Scientist: The binder covers the end of a helix and the adjoining loop on its target, an HNH nuclease domain-containing protein from Actinomycetes.

The target sequence is: MARRRQRPCLVCGTLTRNASRCDVHQAEWQKRQDQIRGSAHQRGYDTAWRKTAAAAVTQHRAQYGNWCPGWQVPAHAATDLTADHRVPKAHGGTDDPTNIQILCRSCNSRKHNRTA

The starting design, a 94-residue minibinder, is: SNAELRRILALDDPDEKIAGLRQLLLREKDPIMISFYFSLIMYLQRGGDVTPETLDATWRSVSGSIRRLPRAEIERNARLQKRYVEEQVRAAQQ

Backbone model:
Amino acid sequence: MARRRQRPCLVCGTLTRNASRCDVHQAEWQKRQDQIRGSAHQRGYDTAWRKTAAAAVTQHRAQYGNWCPGWQVPAHAATDLTADHRVPKAHGGTDDPTNIQILCRSCNSRKHNRTA
Amino acid sequence: SNAELRRILALDDPDEKIAGLRQLLLREKDPIMISFYFSLIMYLQRGGDVTPETLDATWRSVSGSIRRLPRAEIERNARLQKRYVEEQVRAAQQ
Repeated sequence: MARRRQRPCLVCGTLTRNASRCDVHQAEWQKRQDQIRGSAHQRGYDTAWRKTAAAAVTQHRAQYGNWCPGWQVPAHAATDLTADHRVPKAHGGTDDPTNIQILCRSCNSRKHNRTA
Repeated sequence: SNAELRRILALDDPDEKIAGLRQLLLREKDPIMISFYFSLIMYLQRGGDVTPETLDATWRSVSGSIRRLPRAEIERNARLQKRYVEEQVRAAQQ
């Protein structure tokens, strides 16, 4: 009796021509690996972004002082400055300096509430 | 002061308004007024239209927010803003 070259899935034992897992469990395993890899990439990005943001705030303070350019309000004094993407990353925005603006927390929150 | 500001804001060309406001800012000694002119310049640079309503809103925003700073920080803001404007004027002449 000739068998096709099949082997039992490592998870469920269903015969498969795949190397390790049946189609169902290979898809689940791949989804988990993609989530793990994506999560690690996001953590590395978050660390790099924090450094870039801190440098941008420091440069802004050195250039303009404790000053918020404002979001749909006039520019004003503020000490709680943050770096913000003009175009969000989700919409194709980059970390290029031309896409980084400095806003106080209130203005940043207002901007995100309008665009979320 | 007030009359000169009104003459500058009546000009048609935003770039002429900005140039006039820069000269007002550079001559100004009151750090609160320096920051007020700086806020108006930024508003015009973003394509804003300065009306009596936006002029008043800008004054209230600048004067209100500055009250929350120590005097030394008010003066530091103005010094940096004046230096920035000096650099912008120099760049425009080249």

How do they meet?

Colleague: Binder helix 3 lies against target Y64, W67 and P69, helix 4 follows target P74 to A77, and helix 5 covers target A62 to N66. Every structure and effect here is a model's prediction, with nothing measured in a lab. Each candidate is compared with the baseline, the best design so far.

Scientist: Binder Q81, on helix 5, only grazes target Y64 and W67. What does Q81K do?

Colleague: Predicted affinity is far lower, and the model cannot place the binder reliably. A positive charge may be poorly tolerated beside those two aromatic rings.

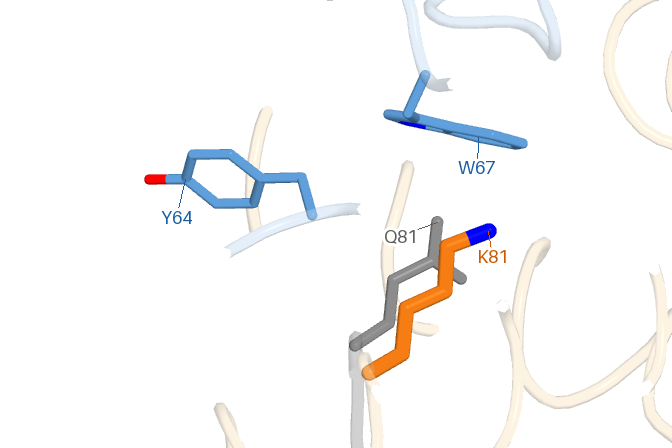
Binder Q81K near target Y64 and W67, with the old side chain gray, the new one orange and target residues blue. Only one of the repeated predictions is pictured each time, with dashes for its possible hydrogen bonds; the text follows the consensus of the predictions, so the two can differ.

Scientist: On helix 3, binder R46 hydrogen-bonds to the backbone of target P69 and G70. How does R46L fare?

Colleague: It underperforms in silico. Leucine makes no lasting target contact, and its side chain cannot donate hydrogen bonds, which this version of the interface may depend on.

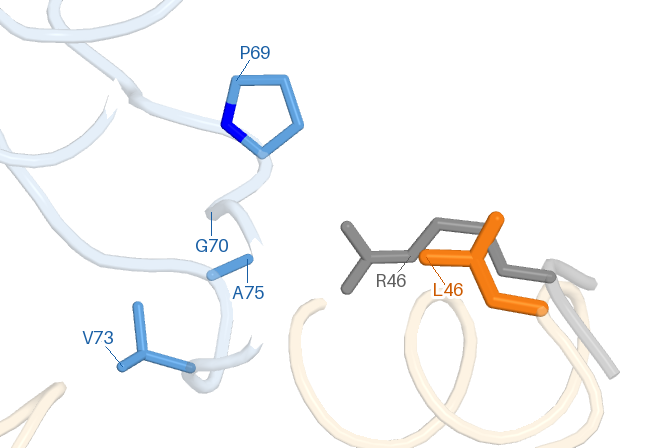
Binder R46L with target P69, G70, V73 and A75.

Scientist: Suppose R46V replaces that same arginine, while L80H changes a helix 5 leucine resting on target A62 and Y64.

Colleague: That candidate is much less likely to bind, by the model, and has no dependable bound structure. Lost hydrogen bonds or a polar ring in a hydrophobic contact could be responsible, but the effects cannot be separated.

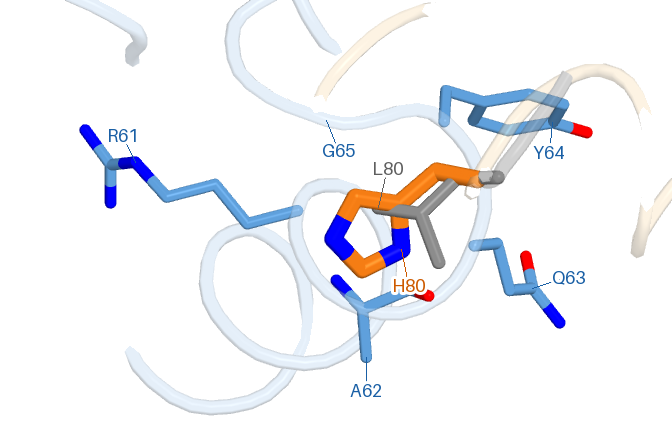
Binder L80H beside target residues R61 through G65.

Scientist: Binder R76, on helix 5, brushes target R61, A62 and G65. What about R76L?

Colleague: Predicted affinity is about the same, so the baseline stays. The leucine has no stable target contact, and binder L80 leaves target A62, suggesting that these peripheral contacts contribute little.

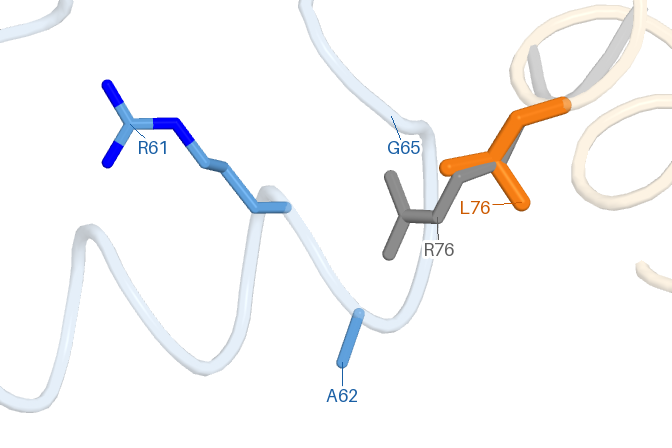
Binder R76L with target R61, A62 and G65.

Scientist: Its neighbor N77 sits against target G65 and N66, hydrogen-bonding to the N66 backbone. What happens with N77F?

Colleague: It is predicted to destabilize the complex severely, and no trustworthy arrangement emerges. Phenylalanine cannot supply that hydrogen bond and is probably too bulky so near the target backbone.

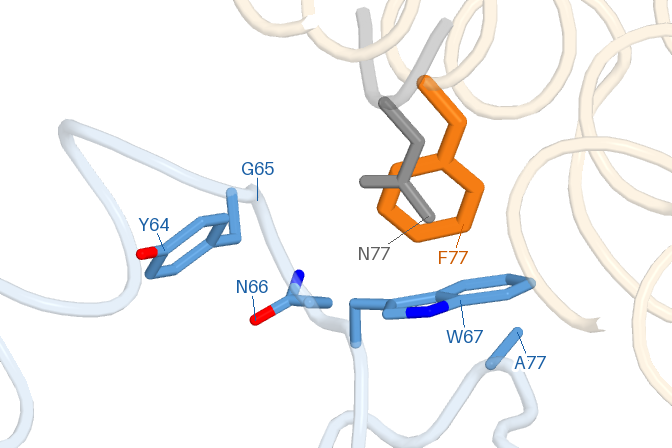
Binder N77F among target Y64, G65, N66, W67 and A77.

Scientist: Binder S65, on helix 4, touches target H76 and A77 and bonds to the A77 backbone. Binder Y84, on helix 5, leans on target Y64. What if S65E and Y84F are combined?

Colleague: The candidate is expected to be a far weaker binder, and its placement is uncertain. A longer, charged glutamate may not fit where serine meets the backbone, though losing the tyrosine hydroxyl could also matter.

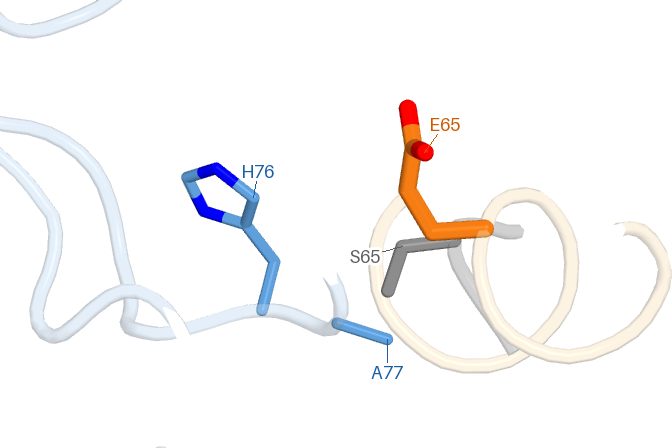
Binder S65E next to target H76 and A77.

Scientist: Take R46K with S61R. Binder R46 bonds to target P69 and G70, and binder S61, on helix 4, touches target P74.

Colleague: This pair outperforms the start in silico and becomes the baseline. Binder K46 keeps the bond to the target P69 backbone, binder R61 lies along target V73, P74 and H76, and binder M42 gains target A75. Arginine's longer reach plausibly helps while lysine preserves a donor, but the credit belongs to the pair.

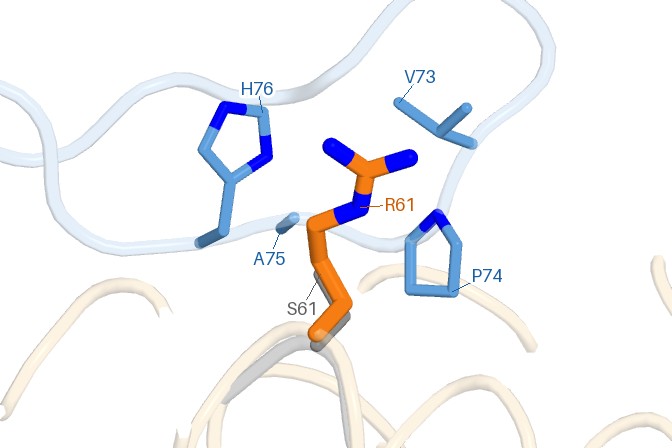
Binder S61R alongside target V73, P74, A75 and H76.

Scientist: What if R61S removes that arginine from target V73, P74 and H76, while Q23R changes a helix 2 residue with no regular target contact?

Colleague: Predicted affinity is lower. The serine reaches only target P74, binder M42 loses target A75, and binder R23 stays out of the interface. That points to the reversal as the cause, although Q23R is not ruled out.

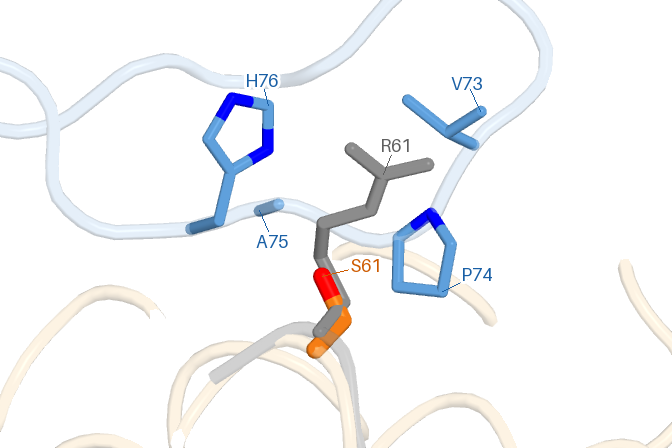
Binder R61S alongside target V73, P74, A75 and H76.

Scientist: Binder S39, on helix 3, nestles against target W67 and A75 and bonds to the A75 backbone. How does S39W do together with the same R61S reversal?

Colleague: It underperforms badly in silico, leaving no credible bound structure. Tryptophan probably crowds a tight site and sacrifices serine's hydrogen bond, while R61S may add to the loss.

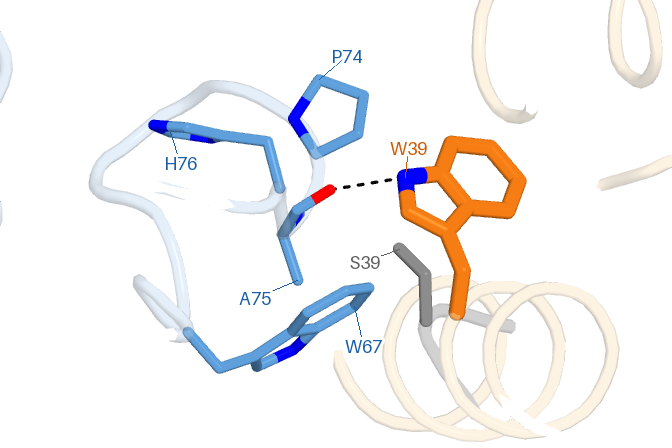
Binder S39W with target W67, P74, A75 and H76.

Scientist: Binder L69, in a loop, touches target A77. What about L69F plus R76L, which replaces the arginine skimming target R61, A62 and G65?

Colleague: By the model, this candidate is far less likely to bind. Binder F69 reaches target A77, A78 and T79, while L76 makes no lasting contact. Binder R61 gains a hydrogen bond to target H76, and binder M42 loses target A75. Since R76L alone is neutral in the starting design, suspicion falls on phenylalanine, but the contacts do not explain so large a drop.

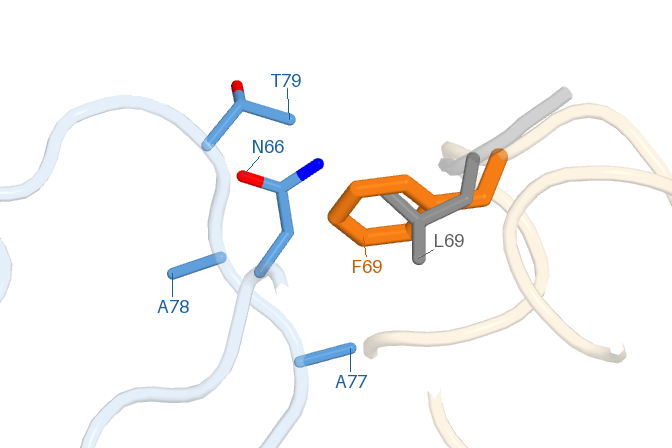
Binder L69F near target N66, A77, A78 and T79.

Scientist: On helix 5, binder E73 hydrogen-bonds to target N66. What is the effect of E73Q?

Colleague: Predicted affinity is much lower, and the model settles on no reliable placement. Glutamine is similar in size but neutral, so the charged carboxylate may be needed as a stronger hydrogen-bond acceptor.

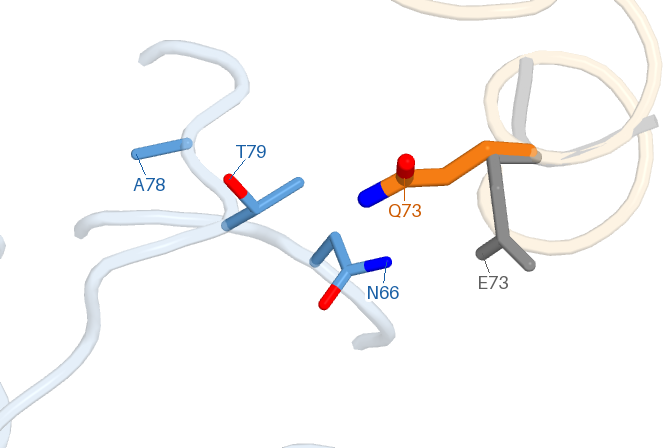
Binder E73Q, laid onto the earlier design's pose, with target N66, A78 and T79.

Scientist: Binder S65 touches target H76 and bonds to target A77, which binder L69 also contacts. How do S65G and L69I fare together?

Colleague: They are predicted to destabilize the complex greatly. Isoleucine still meets target A77, but glycine loses serine's contacts. Binder R61 gains a bond to target H76, and binder M42 leaves target A75. The missing hydroxyl and glycine's tendency to loosen helices are plausible causes, though neither mutation is isolated.

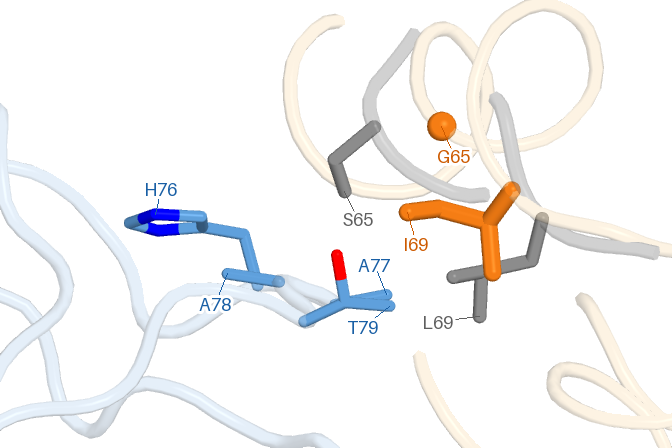
Binder L69I and S65G with target H76, A77, A78 and T79.

Scientist: Consider K46L with V62T. Binder K46 bonds to the target P69 backbone, and binder V62, on helix 4, lightly touches target W67 and A75.

Colleague: The candidate is about as likely to bind, by the model, and is not kept. Binder L46 only skims target P69, while binder T62 meets target P74. Binder Y43 gains target V73 and P74, and binder I66 gains target W67. However, binder T58 loses target P74, and binder R61 and S65 stop packing against target H76. The gains and losses may cancel.

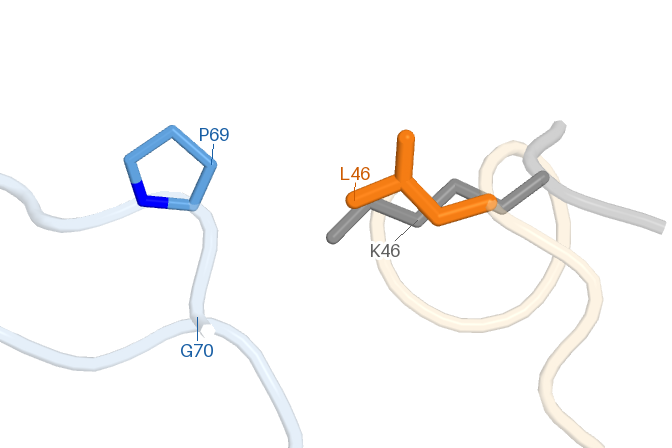
Binder K46L beside target P69 and G70.

Scientist: Back at binder N77, which fits against target G65 and N66, what does N77Q do?

Colleague: It is expected to give a weaker binder. Glutamine keeps the bond to the target N66 backbone but rests against target W67 instead of G65 and N66. Taken with N77F, this suggests that the site suits asparagine's short length as well as its amide.

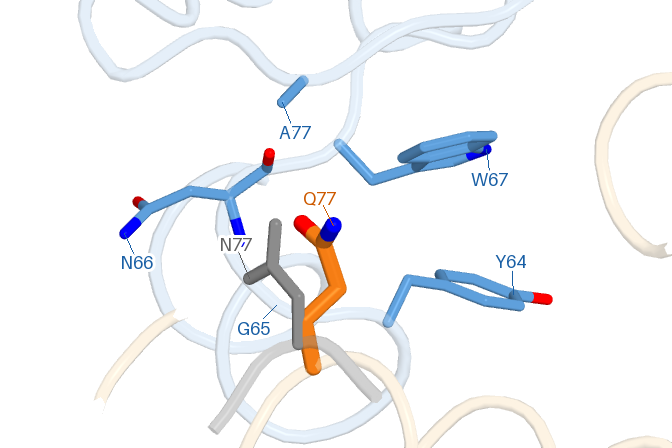
Binder N77Q among target Y64, G65, N66, W67 and A77.

Scientist: Binder F38, on helix 3, lies against target Y64 and W67. How about F38M?

Colleague: It roughly matches the baseline in silico, so F38 stays. Methionine retains only target W67, which suggests that a flexible hydrophobic side chain can stand in for the ring.

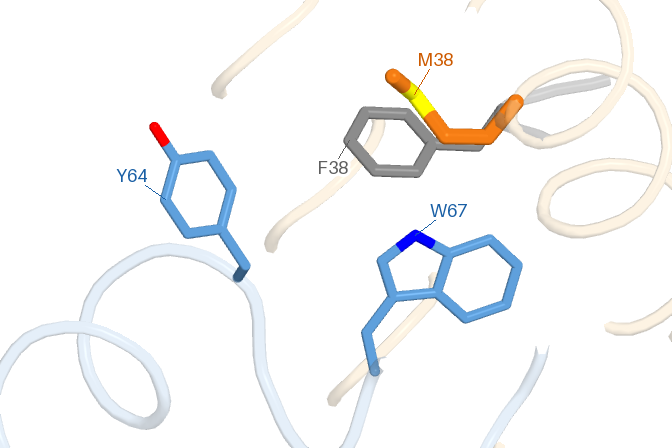
Binder F38M with target Y64 and W67.

Scientist: Binder Q81 still makes only glancing contact with target Y64 and W67. What happens with Q81H?

Colleague: Predicted affinity is higher, and the mutation joins the baseline. Histidine sits against both target rings and hydrogen-bonds to the Y64 backbone. Binder L69 also gains target N66, while binder R61 loses target P74. A compact, largely neutral ring probably offers a combination of packing and bonding that flexible glutamine and charged lysine do not.

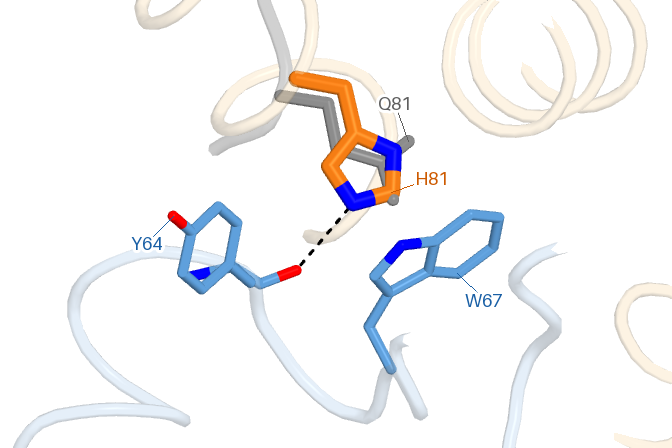
Binder Q81H near target Y64 and W67.

Scientist: Binder S39 touches target W67 and A75 and bonds to the A75 backbone. How does S39F fare?

Colleague: It underperforms the baseline in silico. Phenylalanine contacts target W67, P74 and A75 but forms no hydrogen bond. Binder S35 also loses target W67, and binder M42 loses target P69 and A75. The large ring seems to hold its neighbors away from the target, consistent with the candidate carrying S39W.

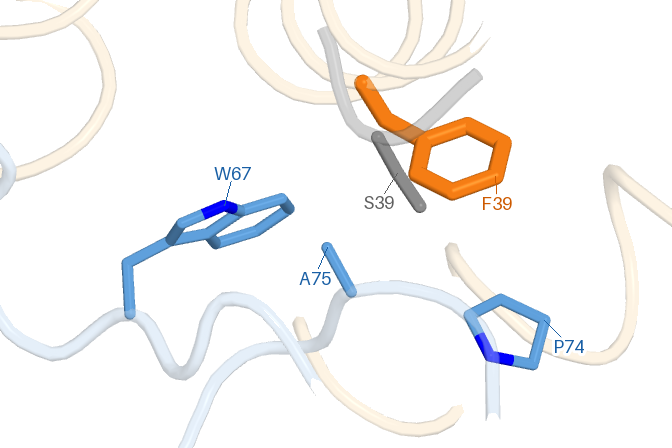
Binder S39F with target W67, P74 and A75.

Scientist: In this baseline, binder K46 bonds to the backbone of both target P69 and G70. What does K46N change?

Colleague: Predicted affinity is essentially unchanged, and lysine is retained. Asparagine makes no persistent target contact, so those bonds seem dispensable here. R46L may cost more in the starting design because that interface has less support elsewhere.

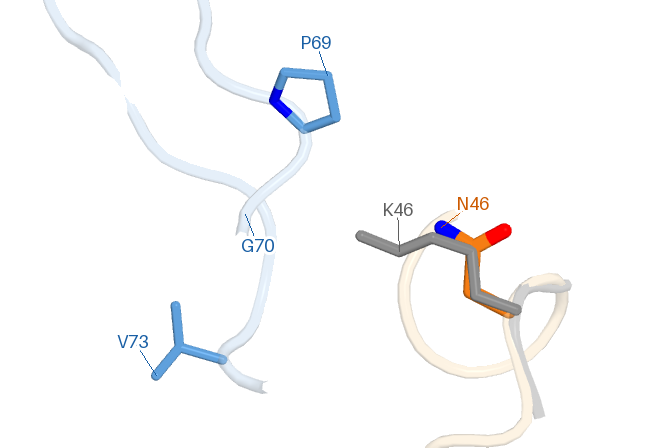
Binder K46N with target P69, G70 and V73.

Scientist: Which design comes out best overall?

Colleague: The one carrying R46K, S61R and Q81H. It far outperforms the start in silico, and its interface is predicted with confidence.

Its sequence is: SNAELRRILALDDPDEKIAGLRQLLLREKDPIMISFYFSLIMYLQKGGDVTPETLDATWRRVSGSIRRLPRAEIERNARLHKRYVEEQVRAAQQ

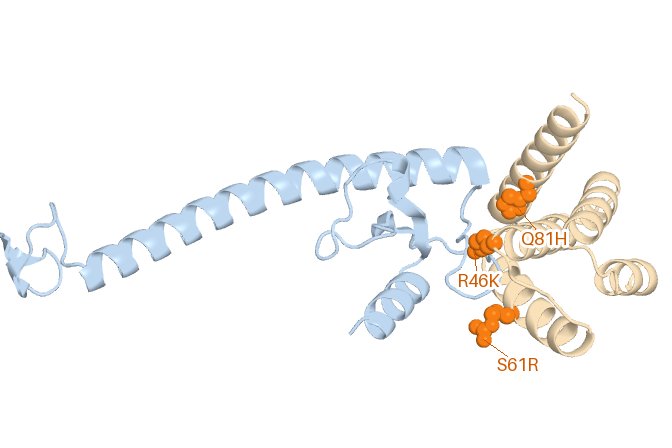
The whole final complex, with the target pale blue, the binder pale orange and the side chains that differ from the start as orange spheres.

Scientist: So what does this target want from a binder?

Colleague: The predictions favor covering target Y64 and W67 with hydrophobic and aromatic side chains, here binder F38, M42, L80 and Y84, along with a histidine at 81 that also bonds to the backbone. Around that patch, they favor short polar residues that meet the target backbone: binder S39 at target A75, binder N77 at target N66 and, on evidence from paired mutations only, binder S65 at target A77. Glutamate is preferred at binder position 73, facing target N66. Arginine appears preferable to serine at binder position 61, although it keeps no regular target contact in the final complex. Binder positions 38, 46 and 76 allow some variation, depending on context in the case of 46.

The predictions argue against large rings at binder positions 39 and 77, a longer amide at 77, glutamine at 73 and lysine at 81. Changes at binder positions 65, 69 and 80 also call for caution, though each is seen only alongside another mutation.